User: Here is a chemical puzzle. The target, an anti-sigma-factor antagonist from Actinomycetes, offers an antibody a mostly greasy surface with a few acidic and polar residues around it. A binder has to fill the greasy part closely without mishandling the charges.

Target: MNSTPSPREPRPRALPDCALLTLPPEIDLGNADDLLAMVVRTLAVEAEYPQVVVLDLTATDFMDSQGVRFVSTLRTRLPATTELRLATAPHGLVARVLRLSGLRRDVPVYDDLLEAVAGRSYVVG

Starting antibody, VH and VL: VH: EVKLVESGPELKKPGETVKISCKASGFTFTDFYINWVKQAPGKGLKWMGWINADTGKPTYADDFKGRFAFSLETSASTAYLQINNLKNEDTATYFCARSQNLNGMLVYWGQGTTLTVSS VL: DIVMTQAPATLSVTPGDRVSLSCRASQSISVLFYWYQQKSHESPRLLLKYVVLLMSGIPSRFSGSGSGSDFTLTINSVEPEDVGMYYCQNYQGYRITFGGGTKLEIK

Here is the predicted structure of the unmutated complex.
Amino acid sequence: MNSTPSPREPRPRALPDCALLTLPPEIDLGNADDLLAMVVRTLAVEAEYPQVVVLDLTATDFMDSQGVRFVSTLRTRLPATTELRLATAPHGLVARVLRLSGLRRDVPVYDDLLEAVAGRSYVVG
Amino acid sequence: EVKLVESGPELKKPGETVKISCKASGFTFTDFYINWVKQAPGKGLKWMGWINADTGKPTYADDFKGRFAFSLETSASTAYLQINNLKNEDTATYFCARSQNLNGMLVYWGQGTTLTVSS
Amino acid sequence: DIVMTQAPATLSVTPGDRVSLSCRASQSISVLFYWYQQKSHESPRLLLKYVVLLMSGIPSRFSGSGSGSDFTLTINSVEPEDVGMYYCQNYQGYRITFGGGTKLEIK
């Protein structure tokens, strides 16, 4: 992509603004509610929600039904104009849990954190 | 408008103590961490640590455990950096900067306080 | 602790040049990685967050790339106003680490 187009040409689109939140190694009954509260508070500090929220689960080794509930509840709490994306380690327990839960139907799951941050526009040439 | 305003320049002698302030406005002070960053003349940025504005709990980078103390005056939305037993190598500009504990991102900075320590 | 090594220490360029500034981490790191610009006698300014995301108000000639331990800040066509210091920063384990900086100057 030529980053210095002529004055008359439209400029390339910038990647959408994003908030990235790194989650702990385990998400279960013991911490899921506190984690949700912390995430919601962190996002509410800004005057407006970002276009994208990425949950970084790449270092998360364990997630149960409470972790699935955490993700689905967060999706419901976010405005319709904010896309929720997840990033996981490939082929791990968390990726399997998300697959079996059906969450991937409603929430994109990536196996690369930079790809999740950039989304489909990351591939822009 | 988010602002961090630091106290004015300081001229000190070795062995003295200095206390630099960082007054915050335009945001809920207790939702954030206040970081301190040292920049000696002609040198790069060095993170000194931060203080949790909610709890008042400081965390110091390894090189800044000792003569350095972070504190707060929450009612005034103000953070402080105190340096005891000043040495010539403490000559630097000291910045405060706001972050959240989840991302360590420093978007808003004070204007810097220049400290000169000389005999 | 993670050490962030920037290269080169000084980069002398001609306006219009495409330039790349390197930042290398001593071990693989997450995307909690940022680039700052500091002009003479000013506070640092955040240019890019999360390796690749340009902050609002930063010219599109700036871009970031890299992953793991090797990161690059690219200025596609340097302008005289870009003179200054550039720092990379990592955040890991509740610690912030800056690189040593790269000075960008005009020939």
């Amino acid at each position: 992509m030529n980053s210095t187009p002529s004055p008359r040409e439209p400029r390339p689109r910038a990647l959408p603004d994003c908030a990235l939140l790194t989650l702990p190694p385990e998400i279960d009954l013991g911490n899921a509610d506190d984690l949700l509260a912390m995430v919601v508070r962190t996002l509410a500090v800004e005057a407006e929600y970002p276009q994208v929220v990425v949950l970084d689960l790449t270092a998360t080794d364990f997630m149960d039904s409470q972790g699935v509930r955490f993700v689905s509840t967060l999706r419901t709490r976010l405005p319709a104009t904010t896309e929720l994306r997840l990033a996981t380690a490939p082929h791990g327990l968390v990726a399997r849990v998300l697959r079996l839960s059906g969450l991937r139907r409603d929430v994109p799951v990536y196996d690369d954190l930079l790809e999740a941050v950039a989304g489909r526009s990351y591939v822009v040439g | 408008e988010v602002k961090l305003v630091e106290s004015g320049p300081e001229l000190k002698k070795p062995g003295e103590t200095v206390k630099i302030s960082c007054k915050a406005s335009g945001f809920t002070f207790t939702d954030f961490y206040i970081n301190w960053v040292k920049q000696a003349p002609g040198k790069g940025l060095k993170w000194m640590g931060w203080i949790n504005a909610d709890t008042g709990k400081p965390t110091y980078a390894d090189d800044f455990k000792g003569r350095f103390a972070f504190s707060l005056e929450t009612s005034a939305s103000t953070a402080y950096l105190q340096i005891n037993n000043l040495k010539n190598e403490d000559t630097a500009t000291y910045f405060c900067a706001r972050s959240q504990n989840l991302n360590g991102m420093l978007v808003y900075w004070g204007q810097g306080t220049t400290l000169t320590v000389s005999s | 602790d993670i050490v962030m090594t920037q290269a080169p220490a000084t980069l002398s360029v001609t306006p219009g040049d495409r330039v790349s500034l390197s930042c290398r981490a001593s071990q693989s790191i997450s995307v909690l990685f940022y680039w700052y610009q500091q002009k003479s006698h000013e506070s640092p300014r955040l240019l890019l967050k999360y390796v690749v995301l340009l902050m609002s108000g930063i010219p599109s000639r700036f871009s970031g790339s890299g992953s793991g331990s090797d990161f690059t800040l690219t200025i596609n066509s340097v302008e005289p106003e870009d003179v200054g210091m550039y720092y990379c920063q990592n955040y890991q384990g509740y610690r912030i680490t800056f690189g040593g900086g790269t000075k960008l100057e005009i020939k």

What holds this design in place?

Reply: Both the structures and the binding effects discussed here are computed predictions; nothing was measured. Numbering runs sequentially along each chain.

In the starting model the light chain does most of the work. L:V31, L:Y50, L:V51, L:V52 and L:L53 cover target L15, C18, A19, L20, L113, L114 and V117, while L:K49 forms a salt bridge with target D17. On the heavy chain, H:L102 sits against target L21, M38 and T42, and H:D31 and H:F32 lie on target V45. This design is the first baseline.

User: Does the L:L53W variant represent an improvement in binding to the target?

Reply: L:L53, in CDR-L2, nestles against target L15, C18 and V117. The prediction says no, a regression, so the baseline stays. No reliable pose shows where the tryptophan goes; it may simply be too bulky for a space that leucine fills.

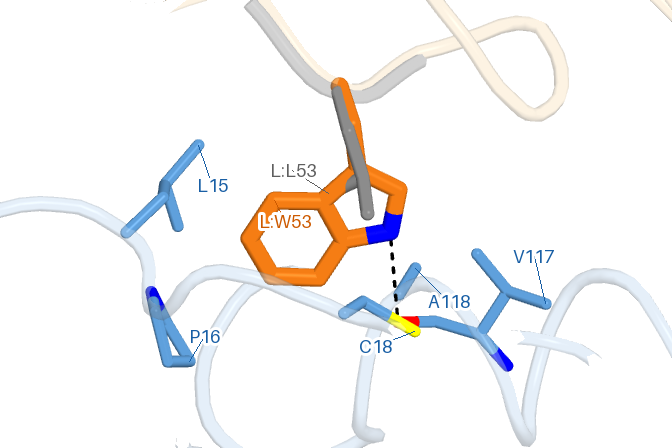
L:L53W beside target L15, C18 and V117, with the old side chain gray, the new one orange and the target's residues blue. These views use one predicted model apiece and draw its polar contacts as dashes; the description keeps to bonds found in a majority of the models.

User: Give a verdict on L:L32N: tighter, looser, or same binding?

Reply: L:L32, in CDR-L1, only grazes target L20 and T22. Predicted binding is about the same, and the baseline is kept. Asparagine retains just a slight touch on target T22. The old contact was marginal, so there was probably little to lose.

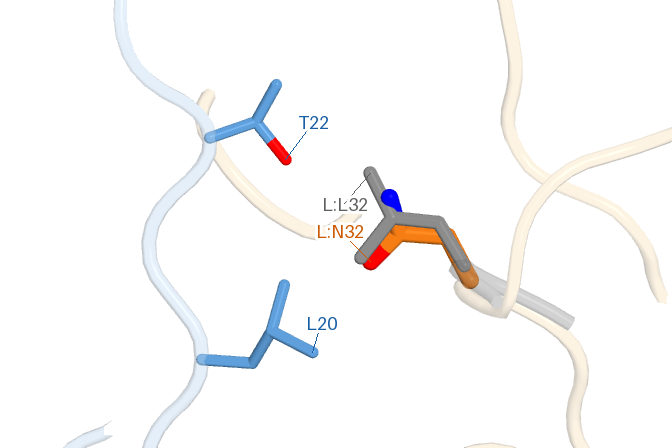
L:L32N near target L20 and T22.

User: Back to CDR-L2. Would you expect L:L53V to help this binder engage the target?

Reply: The leucine's contacts are again target L15, C18 and V117. No, the mutation is predicted to hinder engagement, and the baseline is unchanged. The new contacts can't be read with confidence, but valine is smaller and probably fills the space less well.

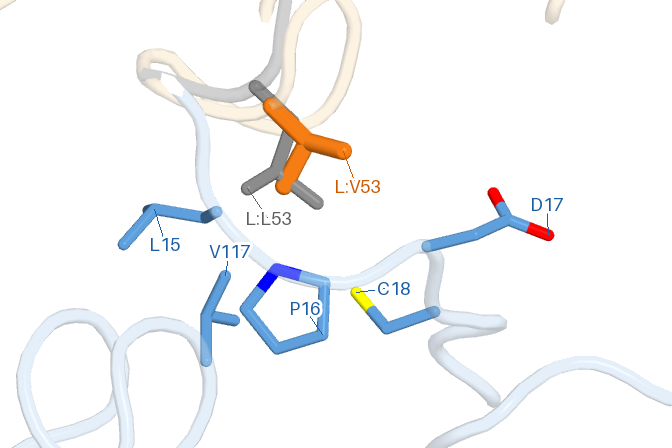
L:L53V beside target L15, C18 and V117.

User: Is binding to the target diminished in the H:Q100Y variant?

Reply: H:Q100, in CDR-H3, lightly touches target T42 and V45. Yes, predicted binding is diminished, so the baseline remains. The tyrosine's placement is uncertain; its larger ring may crowd a spot that suits glutamine.

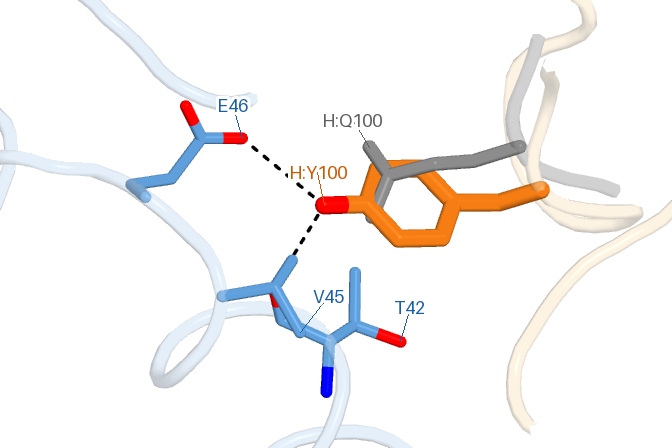
H:Q100Y near target T42, V45 and E46.

User: Does the H:R98E variant represent an improvement in binding to the target?

Reply: H:R98, also in CDR-H3, has no lasting target contact in the baseline. Still, the prediction is a regression, and the mutation is not carried forward. The pose is unreliable, but a negative charge in the neighborhood of target E46 would plausibly be repelled.

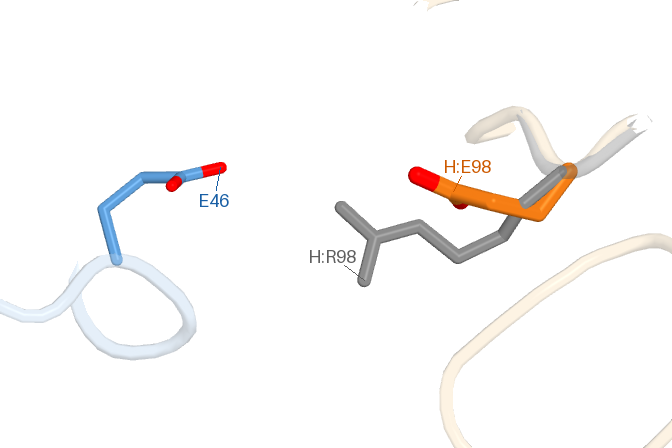
H:R98E laid onto the earlier design's pose, near target E46.

User: Give a verdict on L:Y50V: tighter, looser, or same binding?

Reply: L:Y50, in CDR-L2, covers target C18, A19 and L20, and its side chain hydrogen-bonds to the backbone of target L20. The verdict is looser, by prediction, and the baseline stands. The valine has no dependable pose, but its side chain cannot make that hydrogen bond and offers less surface.

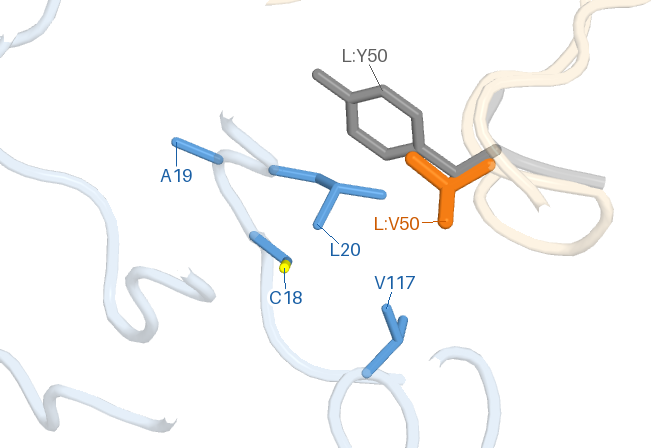
L:Y50V beside target C18, A19, L20 and V117.

User: Would you expect H:R98K + H:L102I + L:L53V to help this binder engage the target?

Reply: H:R98 starts without a steady contact, H:L102 meets target L21, M38 and T42, and L:L53 meets target L15, C18 and V117. Predicted engagement seems unaffected, so the baseline stays. H:K98 now forms a salt bridge with target E46, but H:I102 keeps only target L21, and L:V53 merely skims its surroundings. The gain and the losses may offset each other, though the three effects can't be separated.

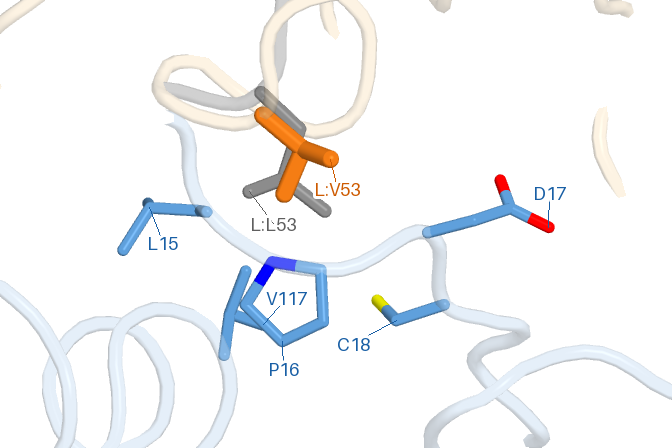
L:L53V from the triple variant, beside target L15, P16, D17, C18 and V117.

User: Is binding to the target diminished in the L:V52A variant?

Reply: L:V52, in CDR-L2, rests on target L15 and L114. Yes, it is diminished in the prediction, and the baseline is retained. No trustworthy contacts emerge for the alanine, which is probably too small to cover those two leucines as well.

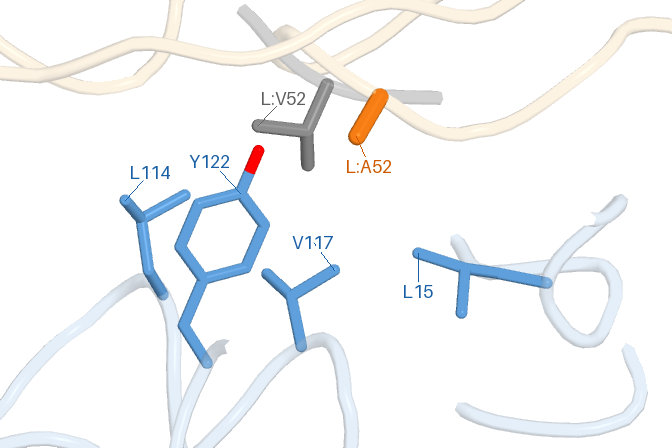
L:V52A beside target L15, L114 and V117.

User: Does the L:Y50V + L:V51I + L:L53W variant represent an improvement in binding to the target?

Reply: These three CDR-L2 residues cover much of the greasy surface: L:Y50 on target C18, A19 and L20, L:V51 on L114, and L:L53 on L15, C18 and V117. No, this is a predicted regression, and the baseline holds. None of the new side chains is placed reliably. L:Y50V and L:L53W each looked unfavorable alone; the part played by L:V51I remains unknown.

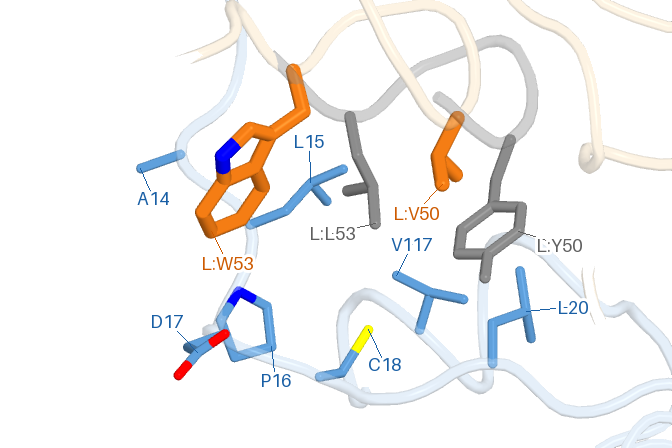
L:Y50V and L:L53W from the triple variant, beside target L15, C18, L20 and V117.

User: Give a verdict on H:L102I + L:S30Q + L:Y50F: tighter, looser, or same binding?

Reply: H:L102 meets target L21, M38 and T42. L:S30, in CDR-L1, brushes target D56 and L113, and L:Y50 has its contacts and hydrogen bond around target L20. Looser, the prediction says, leaving the baseline in place. The new contacts are unclear. Phenylalanine keeps the ring but lacks the hydroxyl needed for the hydrogen bond, which may contribute, although the trial doesn't isolate it.

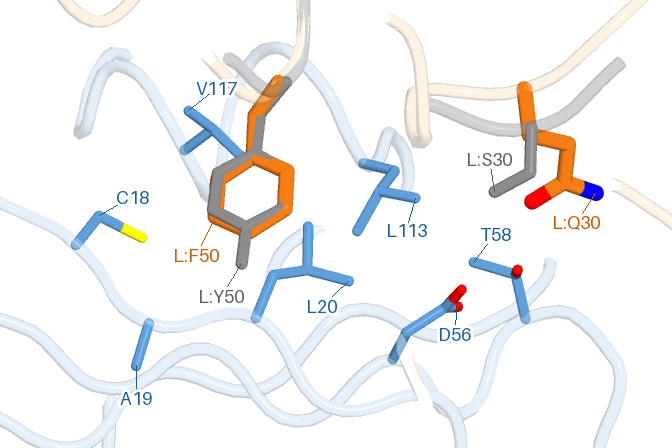
L:S30Q and L:Y50F from the triple variant, near target C18, L20, D56 and L113.

User: Would you expect H:L102Y + L:V31M + L:Y50M to help this binder engage the target?

Reply: H:L102 touches target L21, M38 and T42, L:V31 touches L20, L113 and L114, and L:Y50 is anchored at L20. No, the combination is predicted to hinder engagement, and the baseline is unchanged. No confident contacts are available. Methionine can't replace tyrosine's hydrogen bond at L:50, but blame can't be assigned among the three mutations.

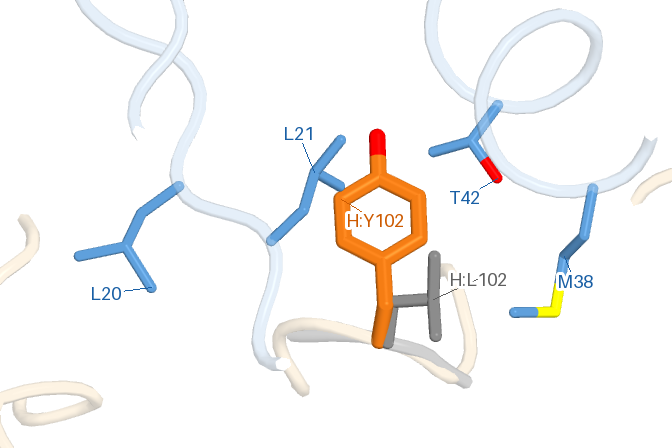
H:L102Y from the triple variant, laid onto the earlier design's pose beside target L20, L21, M38 and T42.

User: Is binding to the target diminished in the H:R98G variant?

Reply: The arginine makes no steady contact in the baseline. Yes, predicted binding is diminished, and the baseline stays. The contacts don't explain this directly; losing a positive charge near target E46 is one plausible reason.

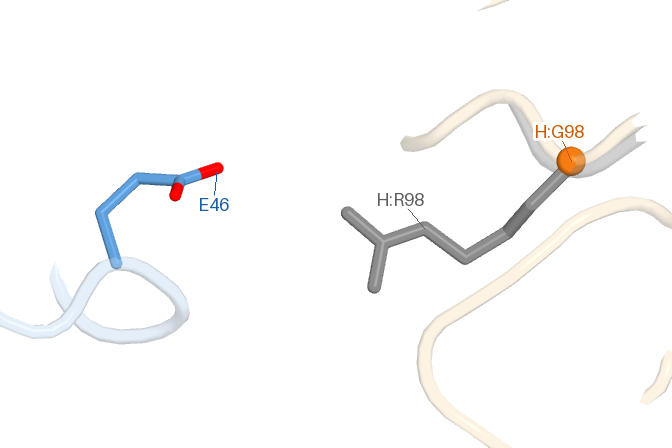
H:R98G laid onto the earlier design's pose, near target E46.

User: Does the L:V31I variant represent an improvement in binding to the target?

Reply: L:V31, in CDR-L1, lies against target L20, L113 and L114. Yes, a predicted improvement, and this variant becomes the baseline. Isoleucine keeps all three contacts and adds target V117, probably because it is slightly larger and still greasy.

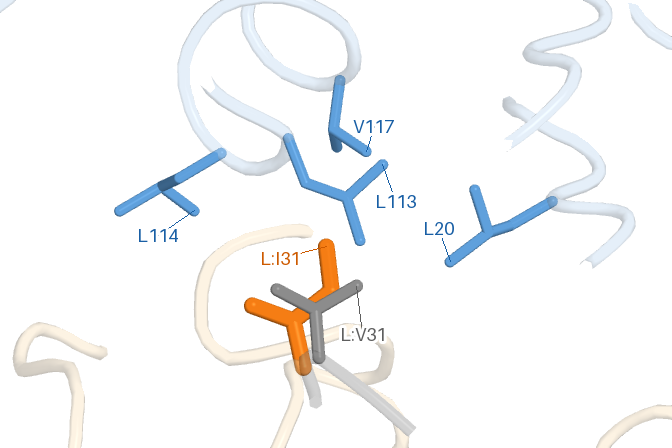
L:V31I beside target L20, L113, L114 and V117.

User: From that new baseline, give a verdict on L:I31M: tighter, looser, or same binding?

Reply: L:I31 now touches target L20, L113, L114 and V117. Looser, according to the prediction, so L:I31 is kept. The methionine isn't confidently placed; its longer side chain may fit poorly here.

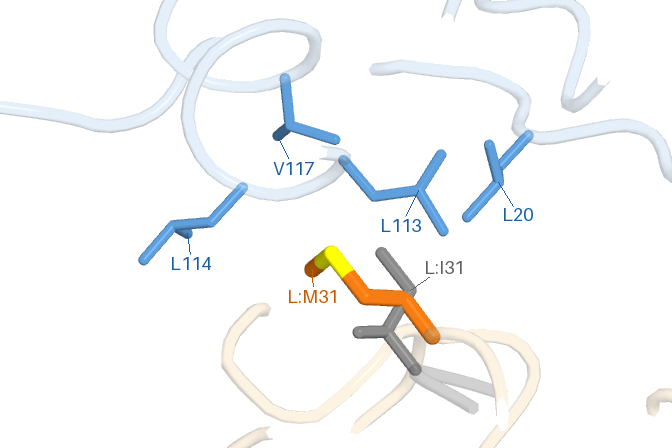
L:I31M beside target L20, L113, L114 and V117.

User: Would you expect L:I31A to help this binder engage the target?

Reply: It would replace the isoleucine that touches target L20, L113, L114 and V117. Yes, it is predicted to help, and L:A31 enters the baseline. Locally, alanine keeps only target L113 and L114. Elsewhere, H:Q100 gains target T42, and H:L102 gains V39 and a backbone-to-backbone hydrogen bond with T22, while other contacts disappear. This mixed picture doesn't clearly explain the gain.

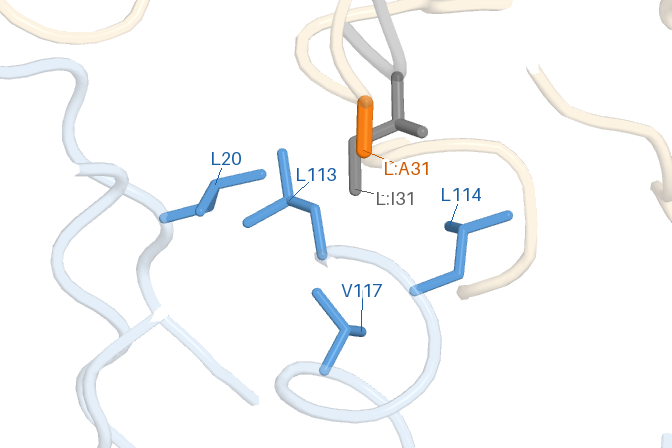
L:I31A beside target L20, L113, L114 and V117.

User: Is binding to the target diminished in the H:D31Q + L:L53H + L:Y91R variant?

Reply: In the current baseline, H:D31 lies on target R41, L:L53 on L15, C18 and V117, and L:Y91, in CDR-L3, on T22. Yes, and by a wide margin in the prediction; the baseline stays. No new contacts can be trusted. Polar histidine seems a poor match for the greasy surface at L:53, but the three effects aren't separable.

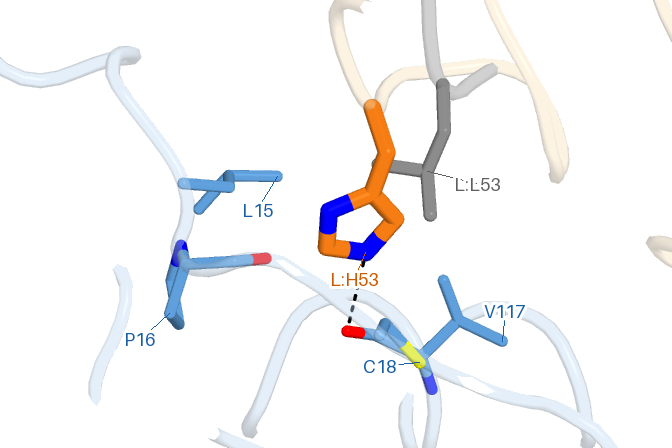
L:L53H from the triple variant, beside target L15, P16, C18 and V117.

User: Does the H:L102Y + L:A31I + L:K49Y variant represent an improvement in binding to the target?

Reply: H:L102 touches target L21, M38 and V39 and shares the backbone hydrogen bond with T22. L:A31 touches L113 and L114. L:K49, a framework residue, has its salt bridge with D17 and a hydrogen bond to the backbone of C18. Yes, a large predicted improvement, and this becomes the baseline.

The pose shifts. H:Y102 covers target L20, L21 and T42, and L:I31 regains L20 and V117. L:Y49 gives up the salt bridge but rests on P16 and C18 and hydrogen-bonds to the backbone of D17 and C18. H:R98 also gains a salt bridge with E46. Broader aromatic contact may help, but no single mutation can claim the credit.

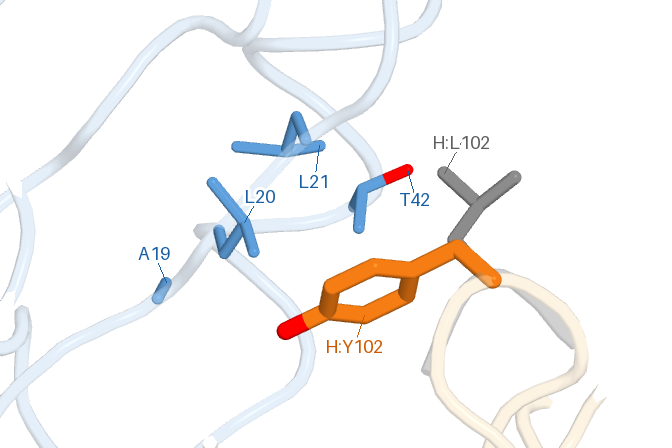
H:L102Y beside target L20, L21 and T42, with the old binder laid onto the new pose.

User: So which design finishes on top?

Reply: That last variant is the overall best, predicted to bind far better than the start. It differs from the starting design by H:L102Y, L:V31I and L:K49Y.

Final antibody, VH and VL: VH: EVKLVESGPELKKPGETVKISCKASGFTFTDFYINWVKQAPGKGLKWMGWINADTGKPTYADDFKGRFAFSLETSASTAYLQINNLKNEDTATYFCARSQNYNGMLVYWGQGTTLTVSS VL: DIVMTQAPATLSVTPGDRVSLSCRASQSISILFYWYQQKSHESPRLLLYYVVLLMSGIPSRFSGSGSGSDFTLTINSVEPEDVGMYYCQNYQGYRITFGGGTKLEIK

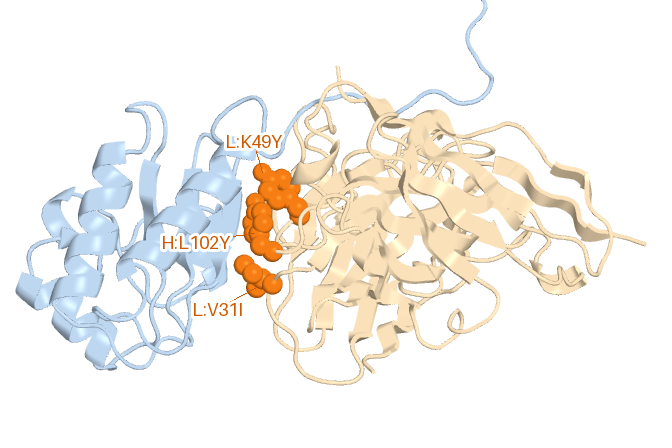
The whole final complex, with the target pale blue, the binder pale orange and the side chains changed from the start as orange spheres.

User: What does this target want from a binder, then?

Reply: The predictions favor a close-fitting, greasy light-chain surface. L:50 carries much of it and favors tyrosine, which combines an aromatic ring with a hydrogen bond to target L20; valine alone looked worse. L:53 favors leucine: tryptophan and valine each looked worse alone, though valine was tolerated in one combination. L:52 favors valine over alanine.

L:31 needs more caution. Isoleucine beat valine and methionine, alanine then beat isoleucine, and isoleucine returned in the best design alongside two other mutations. Its ideal size therefore depends on context.

On the heavy chain, H:98 favors a positive charge facing target E46, so avoid glutamate or glycine there. H:100 favors glutamine over tyrosine. Tyrosine at H:102 and L:49 belongs to the best combination, but neither was tested alone, and H:L102Y also appeared in a losing one. Whether the final antibody really binds remains unknown.